# Minibinder variants against a PNKP phosphatase domain protein

A phenylalanine in a loop is the most distinctive residue of this site, which combines nonpolar patches with charged side chains and accessible backbone. The target was a polynucleotide kinase (PNKP) phosphatase domain-containing protein from Actinomycetes, possibly one domain of it, and the 63-residue binder met it with two helices. All structures were computed, and each outcome reflects how a structure prediction model scored the interface, with nothing measured.

Target sequence: MTDAVIADLDGTLVDVSSILHHVTGDERDFAAFHSASRDCPPRPEVVEAVRAAHEQGRAVLVVTSREFVWRDLTLDWLQEHDVPYDQLVMRIVGDYRPDHVVKAEMLDQLEKDGYRVVEAWEDAEDIADLWCSRGIDVHVVG

Starting binder: SELIRRTTDGLLEAFIAVHELHKEFESKGLLTDEAQKMFEDIIRAFLAFSIKLRKLENILEAN

This is the structural model for those sequences.
């Protein structure tokens, strides 16, 4: 068992406030949103917390609802902002189930692979509730 | 490395192919409860594969 922390990406590690207009309202354009997220700044308080956890020997698990097709853009962003991570777990292409279903499965698989998640950073209230229900100490961002 | 890149590209192609297959089952009315469970099992297998692949990549990058 390896002690680990979860960090969500959009709205948690990445400050997406300037680009939310792509995915609000009736005319949602997720491709435009994800493309624009490349240039979004980090949330410094989250990045610092993740670095501290990593320096203390905890595995850093980036767990995101982004589809795997956006993997390269995501890896580039994490490298640009020097975010340490041991895992990047992404939504499988075409898996349209609600975020809380998908993220619960991701956690189940991470636990099977020997991670004990002790802490999480999350901006979505329903996902924060999920983590809390699983005994994880959650920090709500935003 | 080239091997990791080929593996990742292949995995992405497999994800896309399974998604297209799921759409085909749905369009033909073949998405029974049993078929849906099989697609969900495939998704879980893909997650497991991805997590283990990342661990192998970390080992390779460290050496």
């Amino acid at each position: 068992m390896t002690d680990a922390v979860i960090a969500d990406l959009d709205g948690t590690l990445v400050d997406v406030s300037s680009i939310l207009h792509h995915v609000t309202g009736d005319e949602r354009d997720f491709a435009a949103f994800h493309s624009a997220s490349r240039d979004c700044p980090p949330r410094p308080e989250v990045v610092e917390a993740v670095r501290a956890a990593h320096e203390q020997g905890r595995a850093v698990l980036v767990v995101t609802s982004r589809e795997f097709v956006w993997r390269d853009l995501t890896l580039d962003w994490l490298q640009e902002h020097d975010v340490p991570y041991d895992q990047l777990v992404m939504r499988i292409v075409g898996d349209y189930r609600p975020d809380h279903v998908v993220k619960a499965e991701m956690l189940d698989q991470l636990e099977k692979d020997g991670y004990r998640v002790v802490e999480a950073w999350e901006d979505a209230e329903d996902i924060a509730d999920l983590w809390c229900s699983r005994g994880i100490d959650v920090h709500v961002v935003g | 490395s080239e091997l990791i890149r080929r593996t990742t590209d292949g995995l992405l192609e497999a994800f896309i192919a399974v998604h297209e297959l799921h759409k085909e089952f749905e369009s033909k009315g073949l998405l029974t409860d049993e078929a849906q469970k099989m697609f969900e099992d495939i998704i879980r297998a893909f997650l497991a594969f991805s997590i283990k692949l990342r661990k192998l990549e970390n080992i390779l990058e460290a050496n």

Candidate 1. Asparagine in place of Ile51, on binder helix 2, made a far poorer predicted binder than the start. The isoleucine had nestled among target Gln87, Val89, Gln109, Leu110 and Asp113. The variant could not be placed reliably, plausibly because a polar amide suits this partly nonpolar pocket poorly.

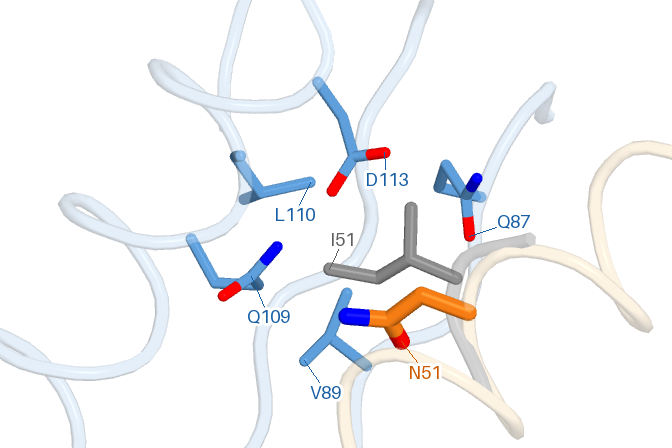
Asparagine (orange) in place of Ile51 (gray), laid onto the earlier pose, with target Gln87, Val89, Gln109, Leu110 and Asp113 in blue. Throughout, dashed lines are the polar contacts of just the one model drawn; the text follows the consensus of the predictions, so the two can differ.

Candidate 2. Phenylalanine in place of Leu12, on helix 1, was inferior by the score. The ring met target Phe68 and Val69 as leucine had. Binder Arg54 gained a hydrogen bond to the target's Tyr85 backbone, but binder Phe15 lost target Val93, suggesting that the extra bulk disturbed nearby packing.

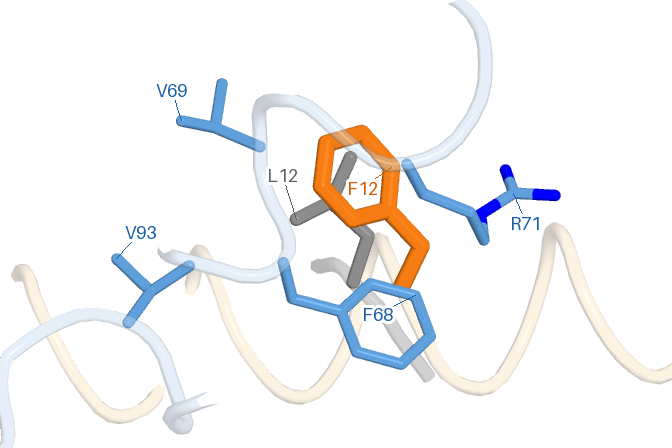
Phenylalanine in place of Leu12, with target Phe68, Val69, Arg71 and Val93.

Candidate 3. With glutamine in place of Ile51, the design was far inferior to the start by the score. No dependable binding arrangement emerged. A longer amide failed to replace isoleucine too, so the pocket around target Val89 and Leu110 probably needs a nonpolar occupant.

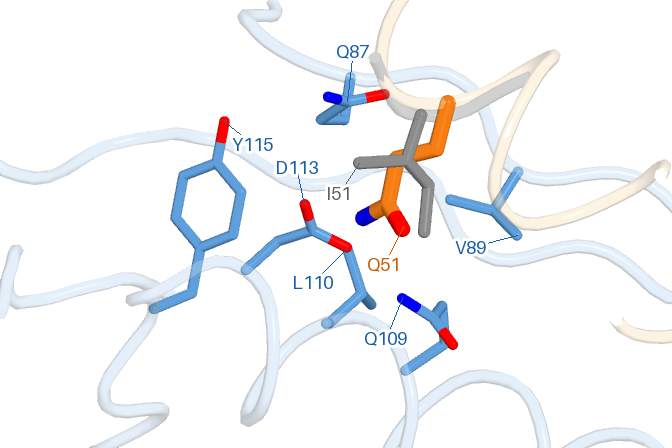
Glutamine in place of Ile51, laid onto the earlier pose near target Gln87, Val89 and Leu110.

Candidate 4. Histidine in place of Arg5 and leucine in place of Lys52 together gave a poorer predicted binder. On helix 1, the salt bridge to target Asp72 disappeared, and on helix 2, the one to target Asp113 became a glancing touch. Either lost charge pair could have been responsible.

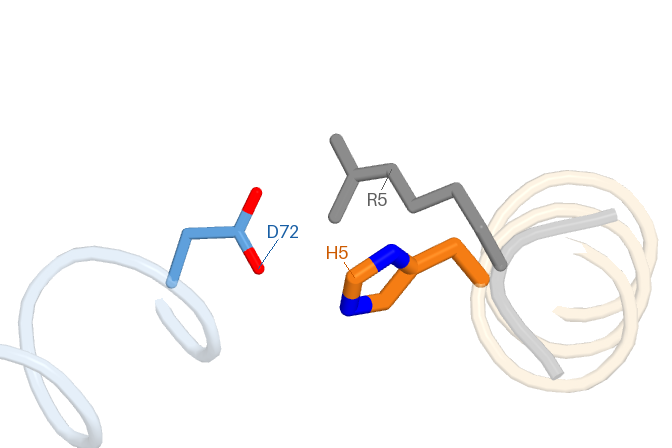
Histidine in place of Arg5, with target Asp72.

Candidate 5. Asparagine in place of Ile51, combined with serine in place of Asn58, was far inferior by the score. Binder Asn58 had hydrogen-bonded to the target's Asp86 backbone, but the new complex was too uncertain to read. The mutation at 51 had caused a large drop alone, leaving serine's effect unknown.

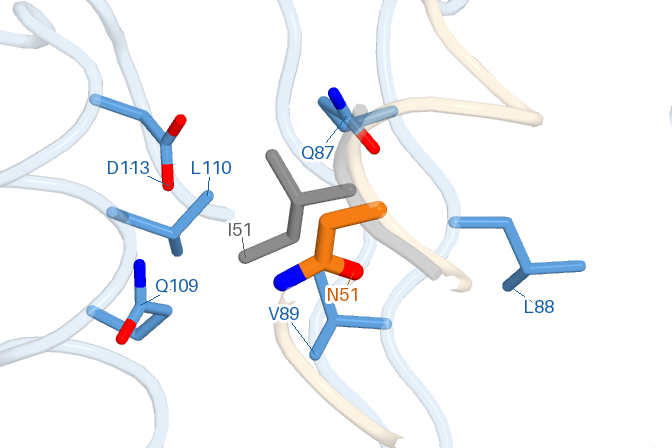
Asparagine in place of Ile51, laid onto the earlier pose near target Gln87, Leu88, Val89 and Leu110.

Candidate 6. Valine in place of Ile16 left the score about level, and the start remained the running best. Both residues only grazed target Val93 from helix 1, so the extra carbon apparently added little.

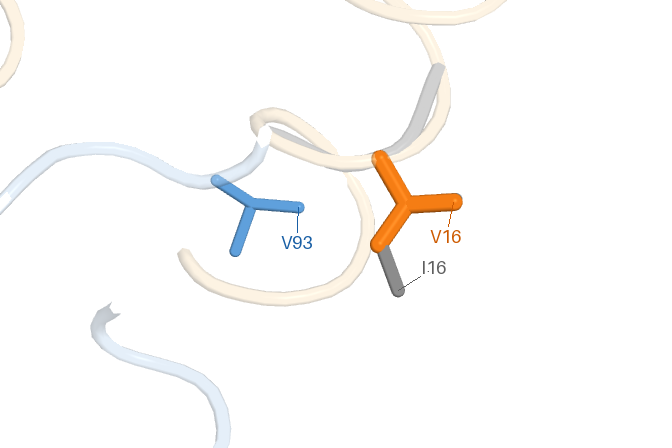
Valine in place of Ile16, with target Val93.

Candidate 7. Leucine in place of Asn58 made a better predicted binder and became the running best. Near the end of helix 2, packing against target Asp86 replaced a hydrogen bond to its backbone. Binder Arg54 gained a bond to the target's Tyr85 backbone, while binder Ile43 lost target Asp95. Leucine's stronger preference for helices may also have helped.

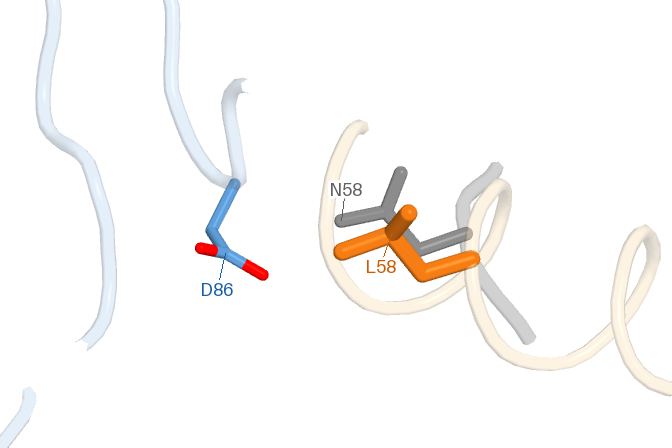
Leucine in place of Asn58, with target Asp86.

Candidate 8. Leucine in place of Phe15, with glutamate in place of Lys37, was superior by the score, and both were carried forward. Leucine kept the ring's contacts with target Phe68, Ile92 and Val93, while binder Leu11 reached target Phe68 and binder Ile43 regained target Asp95. Position 37 had no lasting contact in either form. An easier fit at 15 is plausible, but neither mutation was tested alone.

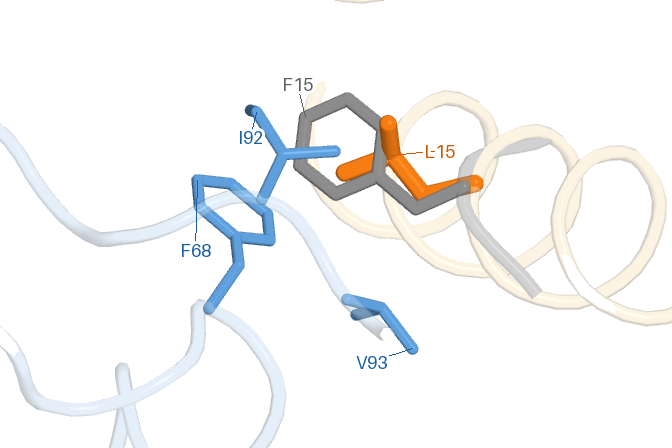
Leucine in place of Phe15, with target Phe68, Ile92 and Val93.

Candidate 9. Alanine in place of Leu47 produced a far poorer predicted binder than the running best. Leucine had rested against target Glu105 and Met106 from the middle of helix 2, whereas alanine held no contact. Binder Leu15 and Phe46 also lost target Val93 and Ile92, respectively, as though the gap had loosened the surrounding interface.

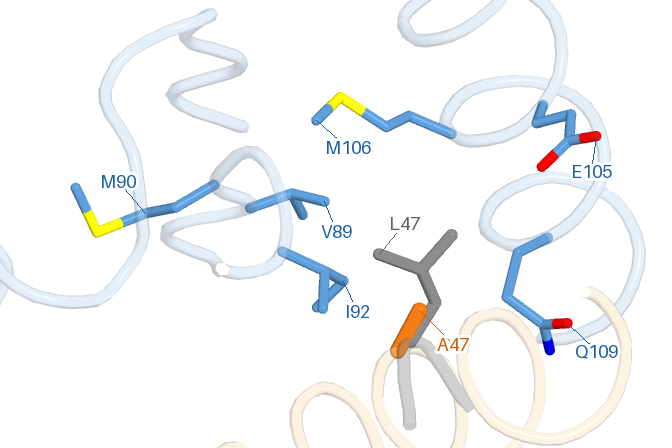
Alanine in place of Leu47, with target Ile92, Glu105, Met106 and Gln109.

Candidate 10. Alanine in place of Ile16 was inferior by the score. The faint touch on target Val93 vanished, and binder Thr8, Leu12 and Leu15 lost target Phe68, Val69 and Val93, respectively. Since valine had been tolerated, some bulk here may help seat helix 1.

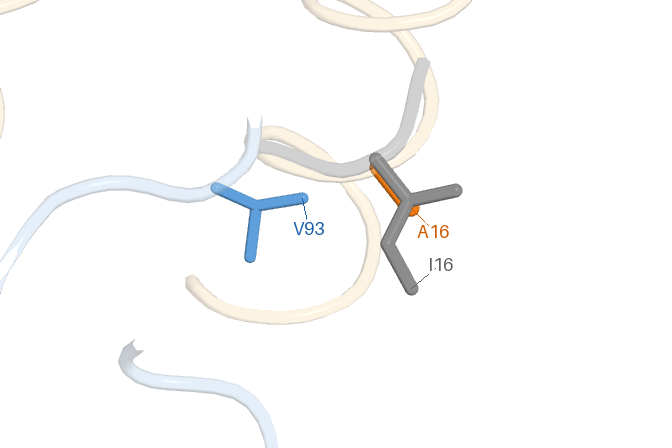
Alanine in place of Ile16, with target Val93.

Candidate 11. Glycine in place of Glu40 scored about the same as the running best and was not kept. This helix 2 glutamate had only brushed target Arg97, so there was probably little to lose when glycine gave up the contact.

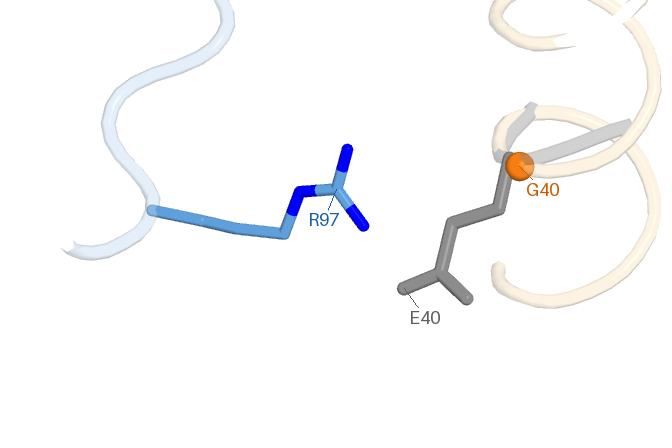
Glycine in place of Glu40, with target Arg97.

Candidate 12. Methionine in place of Arg54 gave a comparable predicted binder and was set aside. It still lay against target Tyr85 and Gln87 but lost the hydrogen bonds to the target backbone at Tyr85 and Asp86. Gains along helix 2 may have compensated: binder Ile51 met target Val89, and binder Lys55 and Glu57 formed salt bridges with target Asp113 and Arg71, respectively.

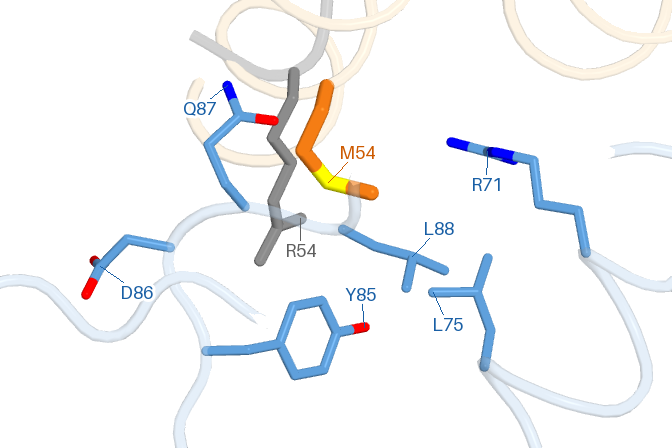
Methionine in place of Arg54, with target Arg71, Tyr85, Asp86 and Gln87.

Candidate 13. Asparagine in place of Thr8 was superior by the score and joined the running best. This helix 1 position kept target Arg71 but let go of target Phe68. Binder Ile51 gained target Val89, while binder Arg5 lost its salt bridge to target Asp72. These mixed changes do not clearly explain the improvement.

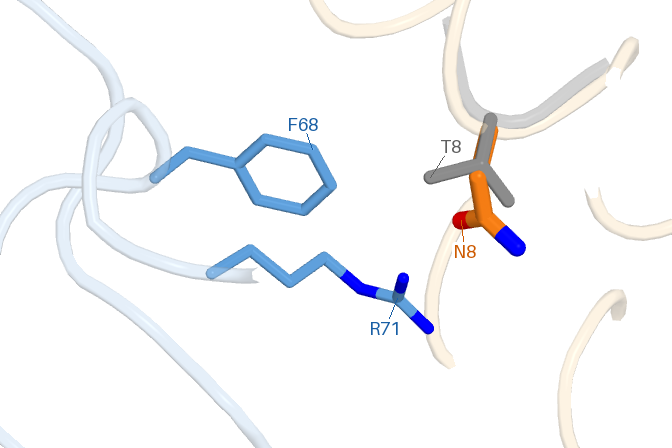
Asparagine in place of Thr8, with target Phe68 and Arg71.

Candidate 14. Serine in place of Asn8 and valine in place of His19 yielded a poorer predicted binder. Serine hydrogen-bonded to target Arg71, and binder Arg5 and Asp9 gained salt bridges. Valine, however, touched only target Val93, where histidine had also reached Gly94 and Tyr96, and binder Phe46 and Ile51 lost target Ile92 and Val89, respectively. Lost packing may have outweighed the polar gains, though the mutations' effects cannot be separated.

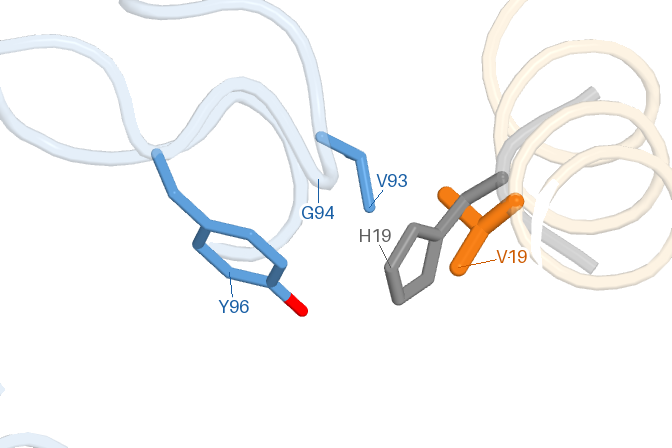
Valine in place of His19, with target Val93, Gly94 and Tyr96.

Candidate 15. The score was essentially unchanged with arginine in place of Lys55, so lysine stayed. It had hydrogen-bonded to the target's Asp113 backbone and leaned on that residue and target Tyr115. Arginine instead formed a salt bridge with Asp113, apparently an even trade.

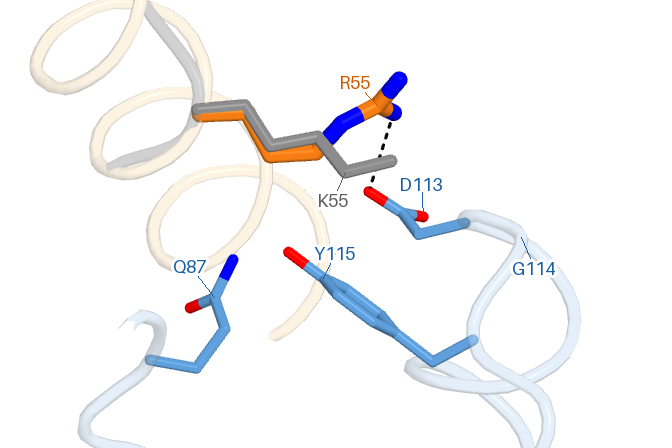
Arginine in place of Lys55, with target Gln87, Asp113, Gly114 and Tyr115.

Candidate 16. Valine in place of Leu12 was inferior by the score. It held target Phe68 but lost Val69, which binder Ile16 picked up, and binder Phe46 and Ile51 again lost target Ile92 and Val89. With phenylalanine also poorer, leucine's intermediate size seemed to fit this patch.

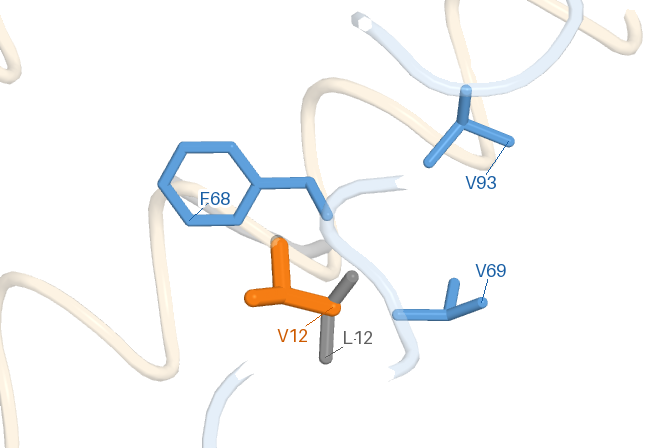
Valine in place of Leu12, with target Phe68, Val69 and Val93.

Candidate 17. Glutamine in place of Leu15 made a better predicted binder and was kept. It preserved the packing against target Phe68, Ile92 and Val93 and added a hydrogen bond to the Val93 backbone. Binder Leu47 gained target Glu105, while binder His19 lost target Val93. The amide probably suited this position because the target loop offered it a partner.

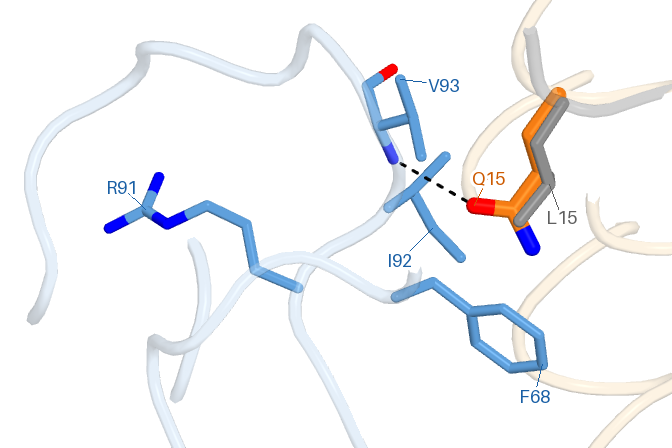
Glutamine in place of Leu15, with target Phe68, Arg91, Ile92 and Val93.

Candidate 17 was the best overall and far superior to the start by the score, carrying Asn8, Gln15, Glu37 and Leu58.

Final binder: SELIRRTNDGLLEAQIAVHELHKEFESKGLLTDEAQEMFEDIIRAFLAFSIKLRKLELILEAN

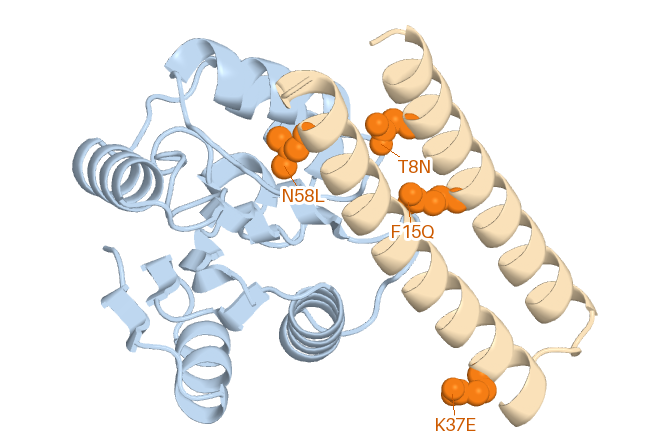
The final complex, with the target pale blue, the binder pale orange and side chains that differ from the start as orange spheres.

For this target, the predictions favor large nonpolar anchors on binder helix 2: Leu47 against target Met106, and Ile51 beside target Val89 and Leu110. On helix 1 they favor leucine at 12 for target Phe68 and Val69, at least valine's bulk at 16, and a side chain at 15 that both packs and bonds to the target's Val93 backbone. Toward the edges, asparagine is preferred at binder position 8 and leucine at 58, while 40, 54 and 55 each tolerated the replacement tried. The main things to avoid are amides at 51, truncation to alanine at 47 or 16, and a bulkier or shorter residue at 12. Keeping binder Arg5, His19 and Lys52 also looks prudent, though that rests on paired mutations.